Designing a nanobody against a PAS domain S-box-containing protein

How can a nanobody grip a surface where greasy and aromatic side chains lie among charged ones? Burying nonpolar groups pays only if the shapes match and nearby charges keep water or a suitable partner. That is the problem posed by this site, formed from helices, strands and loops of a PAS domain S-box-containing protein from Catenuloplanes indicus. The structures and binding effects described here may be plausible, but all are computed rather than measured.

Target sequence: MAAAVMLPAGLSGADAETWLHEAPFGLLAQDDAADPRFVYANRTAQWLFGYDREEFTGLPSRLSAAAADRTARAEFLESVRRNGFVRGYRGLRVTREGRPFWTEDVTVWNLEAGQAALIPRWTDA

Starting nanobody: DVQLVESGGGLVQPGGSLRLSCAASESLLNIPIMAWYRQGPGEQRELVAVILRDGSAGYADSVKGRFTISRDNAKNMVYLLMSNLRPEDTAVYYCNRIFGGPWGQGTQVTVSS

Predicted structure:
């Protein structure tokens, strides 16, 4: 699906895109496919989840949630789709190696074709 | 859907100042990251500045120290104050949320003597 998600121009080298990429918060975006896949992850998100850029791109986003939390996450994302955004979300996530952790105070919002998330804090599970 | 309307562009002398405005159709409290982009003649659109809901901001190196992005969440406005303008700043300026959707028409800034 040609996503309307627009990454910052010059993502591969532009200085303003570097600010977002290097920010101390996690930043993620996913497409609107039936099984949504990540299309962007900044450096903090890459470190937090343990995936590099190539591994994150195309990864089904449901796999970043702990298995026991996936149904709740799906219901949450549907509520975001209806309401346009949600703040203060707490989700149980899992790293590439399977270590669980909490994302705290997450904001999730709709894009034209997909959703994005901002993760300001995280804690050990 | 958020609709965004840019205004405030114009013709200005080198060294001059302009303030661009971006009016949003919905509450900016729902939009955690807003941005200004620009596109010069024959160039690709480039990110110029970003601002978070809490006022934290980031800038392209080419505009650091000269441009200031701000947001007024109560008025649903985002601003770009441009100072010490140079001919290289000539472009159509657009606002959007980060990873945005449809682009508006933008507002033309022309810096010439």
């Amino acid at each position: 699906m040609a996503a309307a998600v627009m990454l910052p121009a010059g993502l591969s080298g532009a200085d303003a895109e570097t600010w977002l990429h290097e920010a101390p918060f996690g930043l993620l975006a996913q497409d609107d496919a039936a099984d949504p896949r990540f299309v962007y992850a900044n450096r903090t998100a890459q470190w937090l989840f343990g995936y590099d850029r190539e591994e994150f791109t195309g990864l089904p986003s449901r796999l970043s949630a702990a298995a026991a939390d996936r149904t709740a996450r799906a219901e949450f994302l549907e509520s975001v789709r209806r309401n346009g955004f949600v703040r203060g979300y707490r989700g149980l996530r899992v790293t590439r190696e399977g270590r669980p952790f909490w994302t705290e105070d997450v904001t999730v919002w709709n894009l034209e074709a997909g959703q994005a998330a901002l993760i300001p804090r995280w804690t050990d599970a | 859907d958020v609709q965004l309307v840019e205004s405030g562009g114009g013709l200005v002398q080198p060294g001059g100042s302009l303030r661009l405005s971006c009016a949003a159709s919905e509450s900016l409290l729902n939009i955690p990251i807003m941005a200004w982009y620009r596109q010069g003649p024959g160039e690709q659109r480039e990110l110029v500045a970003v601002i978070l809901r809490d006022g934290s901001a980031g800038y392209a190196d080419s505009v650091k120290g000269r441009f200031t992005i701000s947001r007024d969440n109560a008025k649903n406005m985002v601003y770009l104050l441009m100072s010490n303008l140079r001919p290289e700043d000539t472009a159509v300026y657009y606002c959007n949320r980060i990873f945005g959707g449809p682009w508006g028409q933008g507002t033309q800034v022309t810096v010439s003597s």

Numbering runs sequentially along each chain, without an antibody scheme. Mutations are always in the binder, and each mutant is compared with the parent, the best design up to that point.

1. What does Leu52→Phe/Gly58→His/Pro102→Arg do across CDR2 and CDR3? Result: It is predicted to impair binding. Leu52 rests against target Trp19 and Phe25, while Gly58 and Pro102 only graze the target. Larger side chains could cause crowding, but the mutant has no reliable placement to show where. The parent stays.

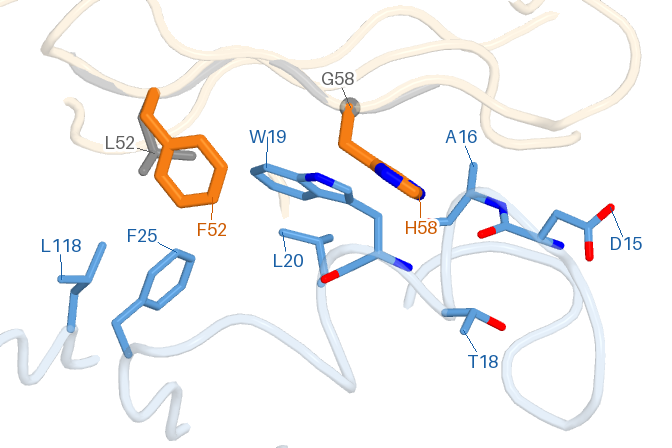
Leu52→Phe and Gly58→His laid onto the parent's pose near target Trp19, Leu20 and Phe25, with old side chains gray, new ones orange and target residues blue. Only one of the repeated predictions is pictured each time, with dashes for its possible hydrogen bonds; the text follows the consensus of the predictions, so the two can differ.

2. How does Leu29→Glu in CDR1 fare? Result: It is predicted to be tolerated, without a gain, and is not kept. Glutamate could in principle pair with target Arg87, but like leucine it only brushes that residue.

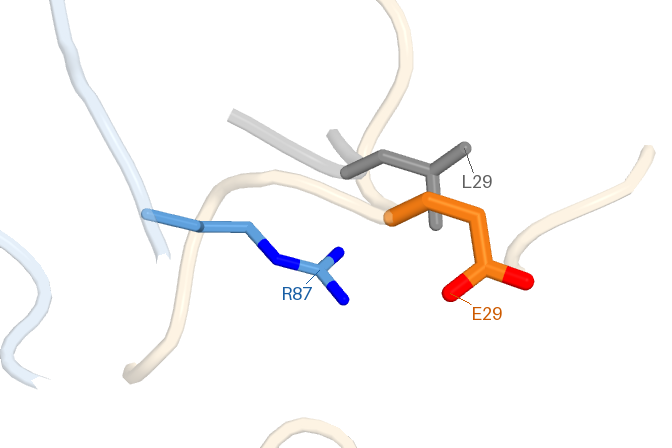
Leu29→Glu with target Arg87.

3. What follows from Leu29→Tyr/Arg53→Lys/Gly100→Leu, spanning all three CDRs? Result: The set is computed to be unfavorable and is dropped. Arg53 hydrogen-bonds to target Thr107 but sits near the like-charged target Arg87; lysine retains that charge with less reach. Leu29 and Gly100 make only glancing contact. The mutant's pose is uncertain, leaving the cause open.

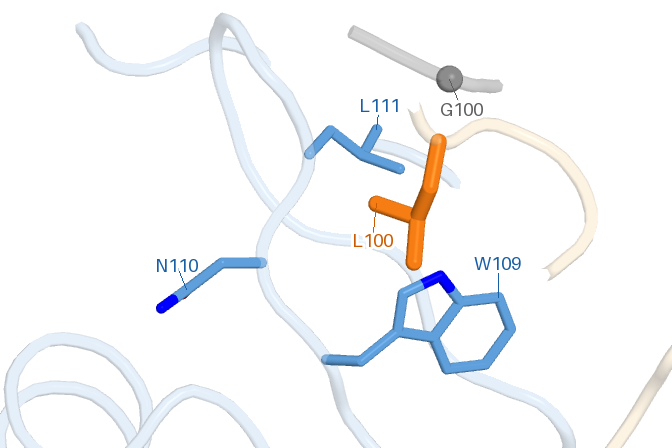
Gly100→Leu with target Trp109, Asn110 and Leu111.

4. What about Gly100→Arg alone, in CDR3? Result: This mutation is predicted to be damaging and is discarded. Glycine skims target Met6, and the arginine mutant finds no dependable pose. A long, charged side chain may suit this spot poorly in the present arrangement.

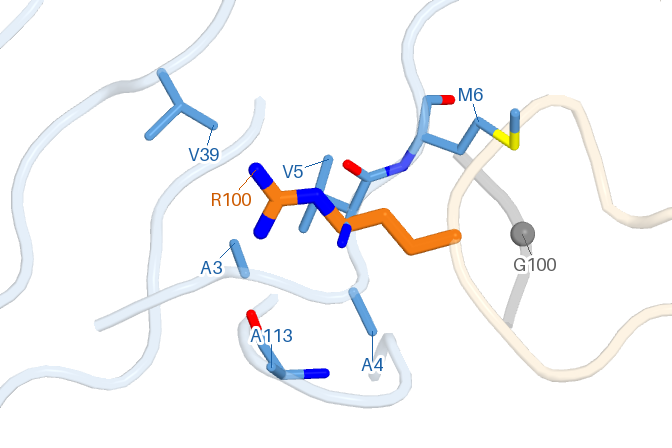
Gly100→Arg laid onto the parent's pose near target Val5, Met6 and Ala113.

5. How does Ile98→Val in CDR3 compare? Result: It is predicted to impair binding, so isoleucine stays. Ile98 lies against target Leu20. Valine is one carbon smaller and may not reach as well, though no trustworthy pose confirms this.

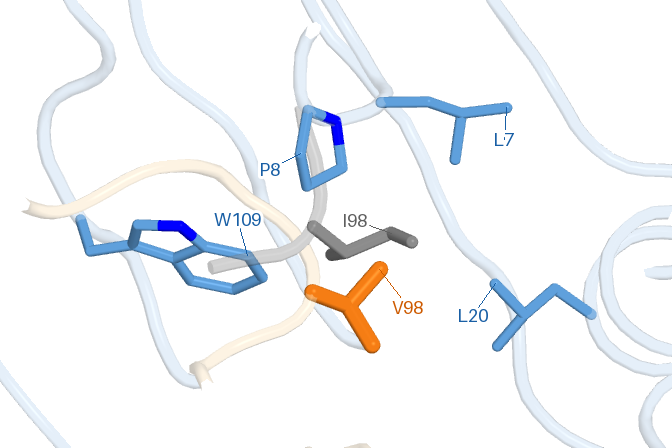
Ile98→Val with target Leu7, Pro8, Leu20 and Trp109.

6. What comes of Leu52→His/Ala57→Leu/Phe99→Trp in CDR2 and CDR3? Result: The combination is computed to be unfavorable and is set aside. Phe99 fills a largely nonpolar pocket that includes target Leu27, Ala29, Tyr40, Leu111 and Ala116, which tryptophan might overfill. Histidine also brings polarity to position 52, and leucine adds bulk near target Trp19. With the pose unresolved, none can be singled out.

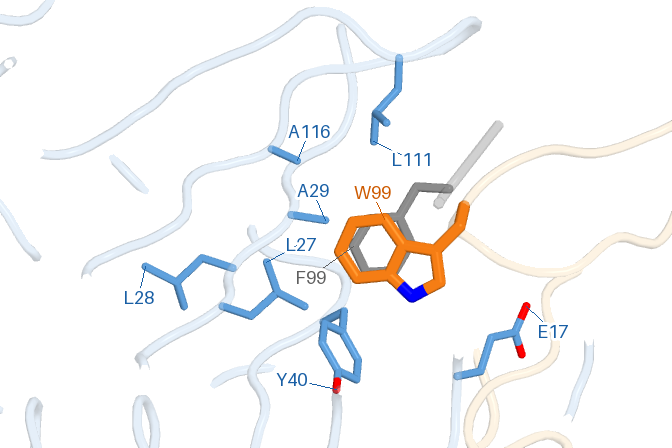
Phe99→Trp with target Leu27, Ala29, Tyr40 and Leu111.

7. What is the effect of Ile33→Val/Tyr59→Pro/Phe99→Tyr, one in each CDR? Result: Binding is predicted to suffer, and the parent stands. Valine trims a side chain that meets target Leu20, Phe25 and Leu118, proline constrains the backbone, and tyrosine adds a hydroxyl to the pocket-filling ring. Any of these might explain why the mutant cannot be placed reliably.

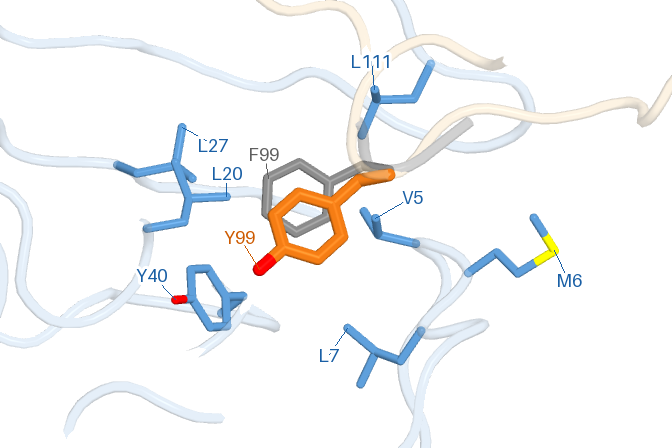
Phe99→Tyr with target Leu7, Leu27, Tyr40 and Leu111.

8. How does Arg53→Leu in CDR2 fare? Result: It is predicted to improve binding and enters the parent. The hydrogen bond to target Thr107 goes, but so does the positive charge beside target Arg87, which leucine only grazes. Relief of repulsion probably outweighs the lost bond. Nearby, binder Ser56 now settles against target Trp19.

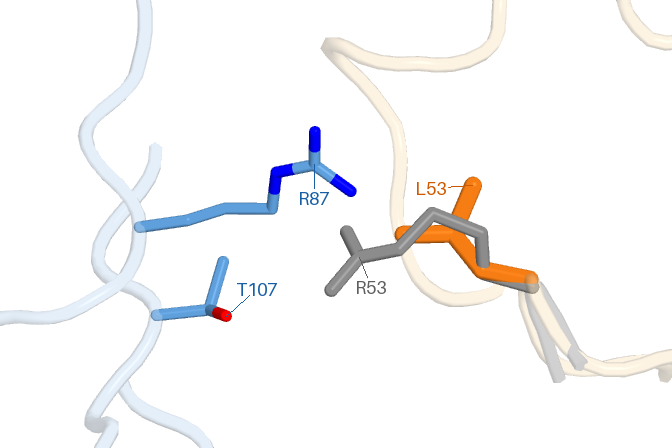
Arg53→Leu with target Arg87 and Thr107.

9. What does Ser56→Leu/Ile98→Tyr do in CDR2 and CDR3? Result: The pair is predicted to be advantageous, and both are kept. Position 56 still meets target Trp19, and position 98 target Leu20, but the larger side chains may bury more nonpolar surface. Binder Asp61 also loses its close approach to the like-charged target Asp15. Neither mutation can be credited alone.

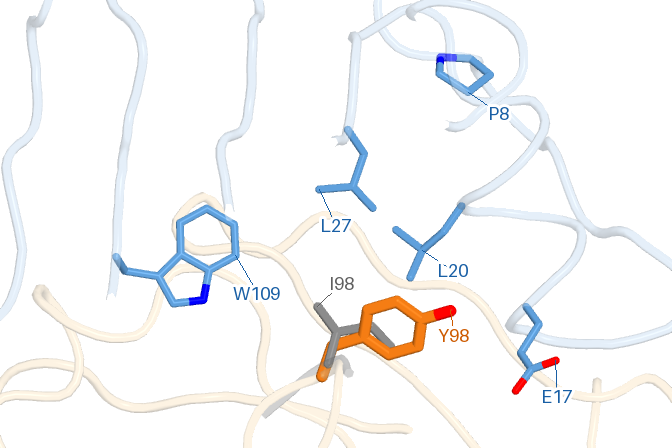
Ile98→Tyr with target Glu17, Leu20 and Trp109.

10. What about Tyr59→Met/Gly100→Met in the same loops? Result: It is computed to be strongly unfavorable and is rejected. The backbone of Tyr59 hydrogen-bonds to that of target Ala16, while Gly100 has no lasting contact. Removing the ring might unsettle that backbone, but the mutant's placement is too uncertain to tell.

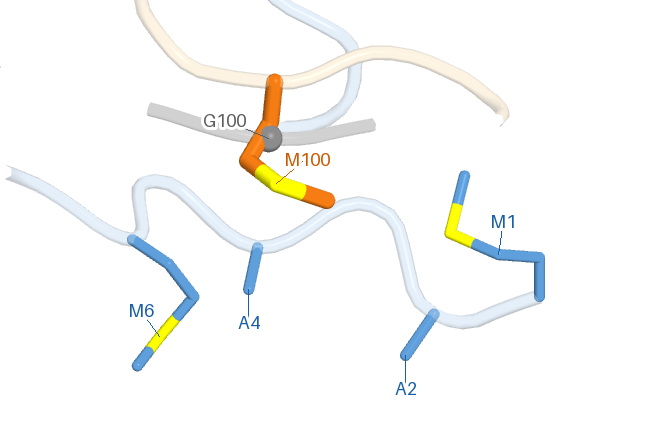
Gly100→Met with target Met1, Ala2, Ala4 and Met6.

11. How does Leu28→Ile/Leu53→Arg/Tyr98→Ile, across the three CDRs, compare? Result: It is predicted to impair binding and goes no further. Arg53 restores the like charge beside target Arg87, consistent with the repulsion inferred earlier. Ile98 still touches target Leu20, and position 28 stays off the interface. The pose also shifts, costing binder Ile33 its contacts with target Leu27 and Trp109, so the charge may be only part of the cause.

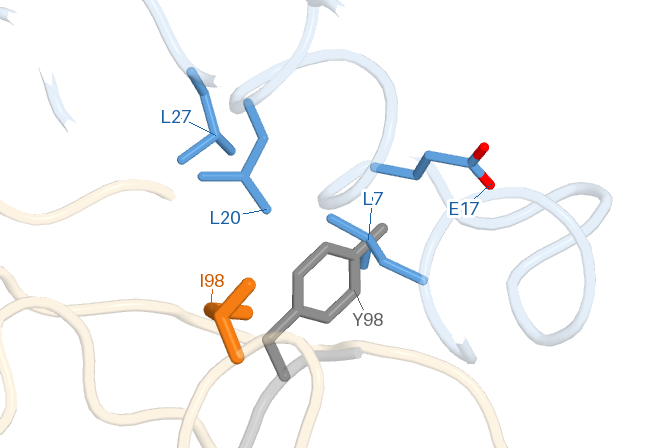
Tyr98→Ile with target Leu7, Glu17, Leu20 and Leu27.

12. What follows from Pro102→Gly in CDR3? Result: The mutation is computed to be favorable and is adopted. Proline leans on target Glu112, whereas glycine makes a backbone hydrogen bond to it. Glycine's flexibility and free amide NH plausibly allow this. The binder repositions, and its Tyr98 gains a hydrogen bond to target Glu17, although its Asp61 again nears target Asp15.

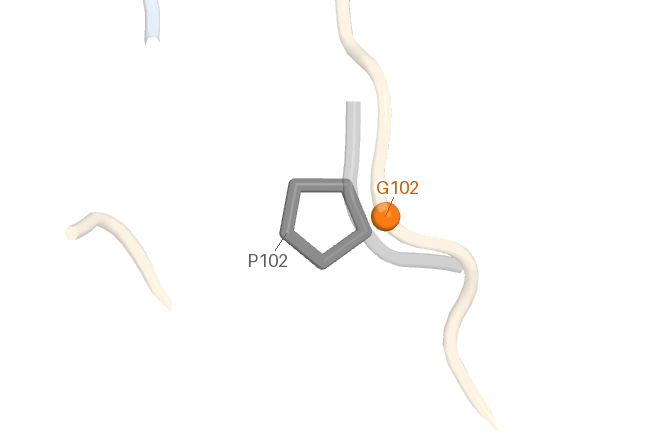
Pro102→Gly, with the old binder laid onto the new pose and no target residue close enough to be drawn.

13. What does Ala57→Thr/Gly100→Met do in CDR2 and CDR3? Result: It is predicted to be severely damaging and is not retained. Threonine, like alanine, hardly reaches target Trp19. Where glycine skimmed target Pro8, methionine lies against target Leu111 and Glu112. Binder Ile33 loses target Leu27, but other contacts form, so the contacts do not explain so large a setback.

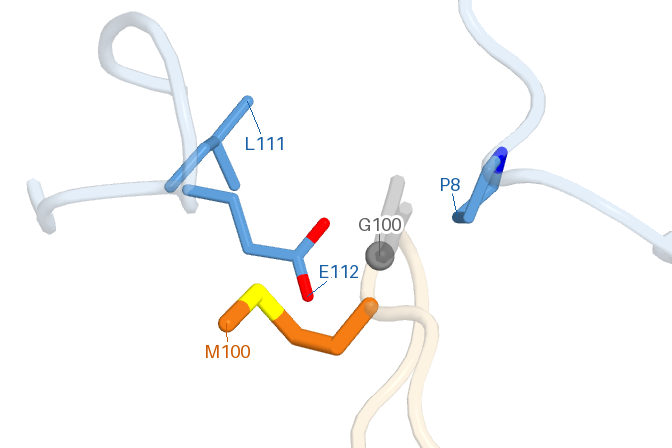
Gly100→Met with target Pro8, Leu111 and Glu112.

14. What happens when a CDR1 mutation joins that pair, giving Asn30→Arg/Ala57→Thr/Gly100→Met? Result: Predicted binding is about unchanged, so the parent remains. Arg30 keeps asparagine's contact with target Phe85 and adds a hydrogen bond to the backbone of target Asn83. Binder Pro32 and Leu53 also close onto Phe85. Only Arg30 distinguishes this mutant from the previous one, so it accounts for the recovery, perhaps by anchoring CDR1.

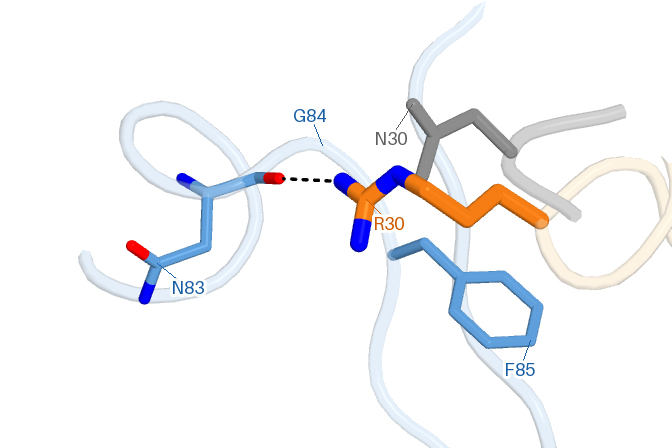
Asn30→Arg with target Asn83, Gly84 and Phe85.

15. How does Asn30→Ser/Ile33→Met/Tyr98→Gln in CDR1 and CDR3 fare? Result: It is predicted to impair binding greatly and is discarded. Serine shortens the side chain at target Phe85, methionine replaces a branched shape against target Leu27 and Trp109, and glutamine removes the ring beside target Glu17 and Leu20. No credible pose emerges to separate these effects.

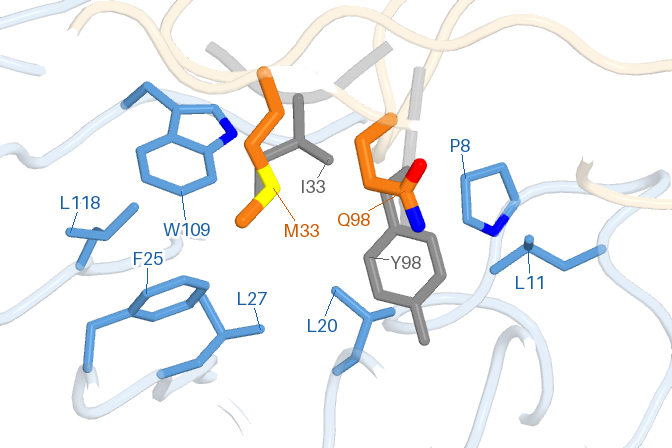
Tyr98→Gln and Ile33→Met with target Leu20, Leu27 and Trp109.

16. What comes of Leu29→Ser/Asn30→Arg/Gly100→Met in the same loops? Result: The set is predicted to improve binding and becomes the parent. Arg30 and Met100 repeat their contacts from mutant 14, while Ser29 largely gives up leucine's contact with target Phe85. Binder Asp61 moves off target Asp15, and binder Tyr98 loses its bond to target Glu17. The edge over mutant 14 could come from Ser29, from retaining Ala57, or both.

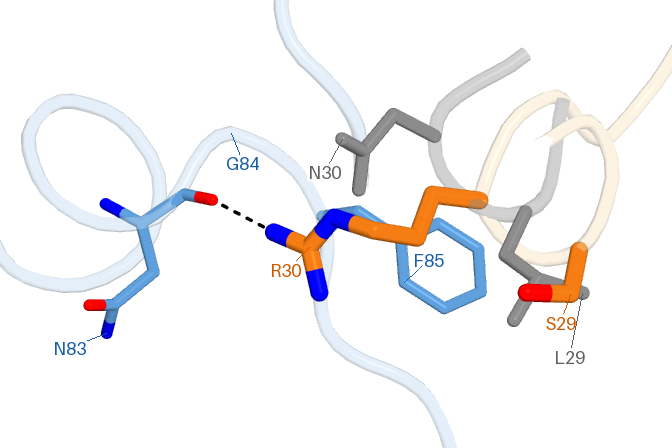
Asn30→Arg and Leu29→Ser with target Asn83, Gly84 and Phe85.

17. What is the effect of Phe99→Ile in CDR3? Result: It is computed to be highly unfavorable, so phenylalanine stays. The ring sits among target Leu7, Leu27, Ala29, Tyr40, Leu111 and Ala116, and the mutant has no convincing pose. Isoleucine is also nonpolar, suggesting that this pocket selects for size and shape.

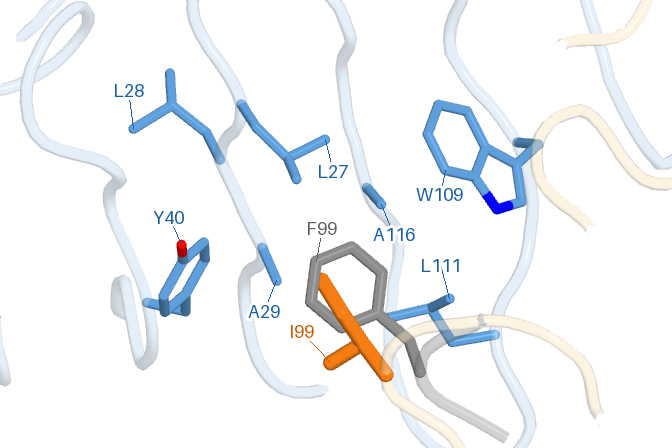
Phe99→Ile with target Leu27, Ala29, Tyr40, Leu111 and Ala116.

The best design is mutant 16, carrying Leu29→Ser/Asn30→Arg/Arg53→Leu/Ser56→Leu/Ile98→Tyr/Gly100→Met/Pro102→Gly. It is predicted to bind far better than the starting nanobody, with a confidently modelled interface.

Final nanobody: DVQLVESGGGLVQPGGSLRLSCAASESLSRIPIMAWYRQGPGEQRELVAVILLDGLAGYADSVKGRFTISRDNAKNMVYLLMSNLRPEDTAVYYCNRYFMGGWGQGTQVTVSS

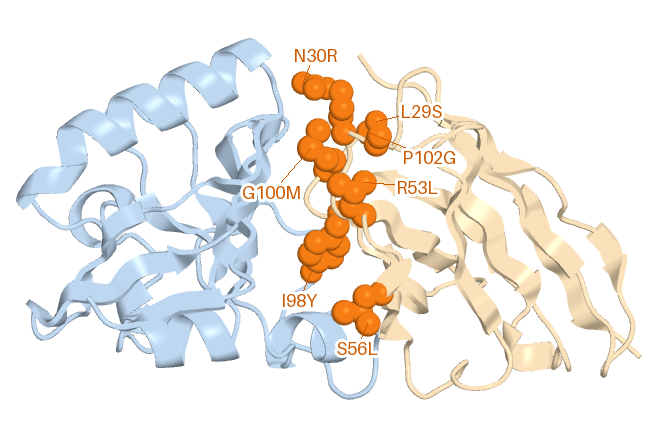
The final complex, with the target pale blue, the binder pale orange and side chains that differ from the start as orange spheres.

What does this target want from a binder? The predictions favor a mainly nonpolar interface built on Phe99, in the pocket around target Leu27, Tyr40 and Leu111. Binder Pro32 and Ile33 cover target Trp109, Val50 and Leu56 meet target Trp19, Leu52 meets target Phe25, and Tyr98 provides a large side chain at target Leu20.

At the edges, the predictions favor uncharged leucine at binder position 53 beside target Arg87, arginine at 30 reaching the backbone of target Asn83, and flexible glycine at 102. Met100 depends on context, appearing in a gain only alongside Ser29 and Arg30. Best avoided are positive charge at 53, valine at 98, isoleucine at 99 and, at least in the starting design, arginine at 100. Other replacements at 33, 52, 59 and 99 warrant caution, though they fared poorly only in combinations.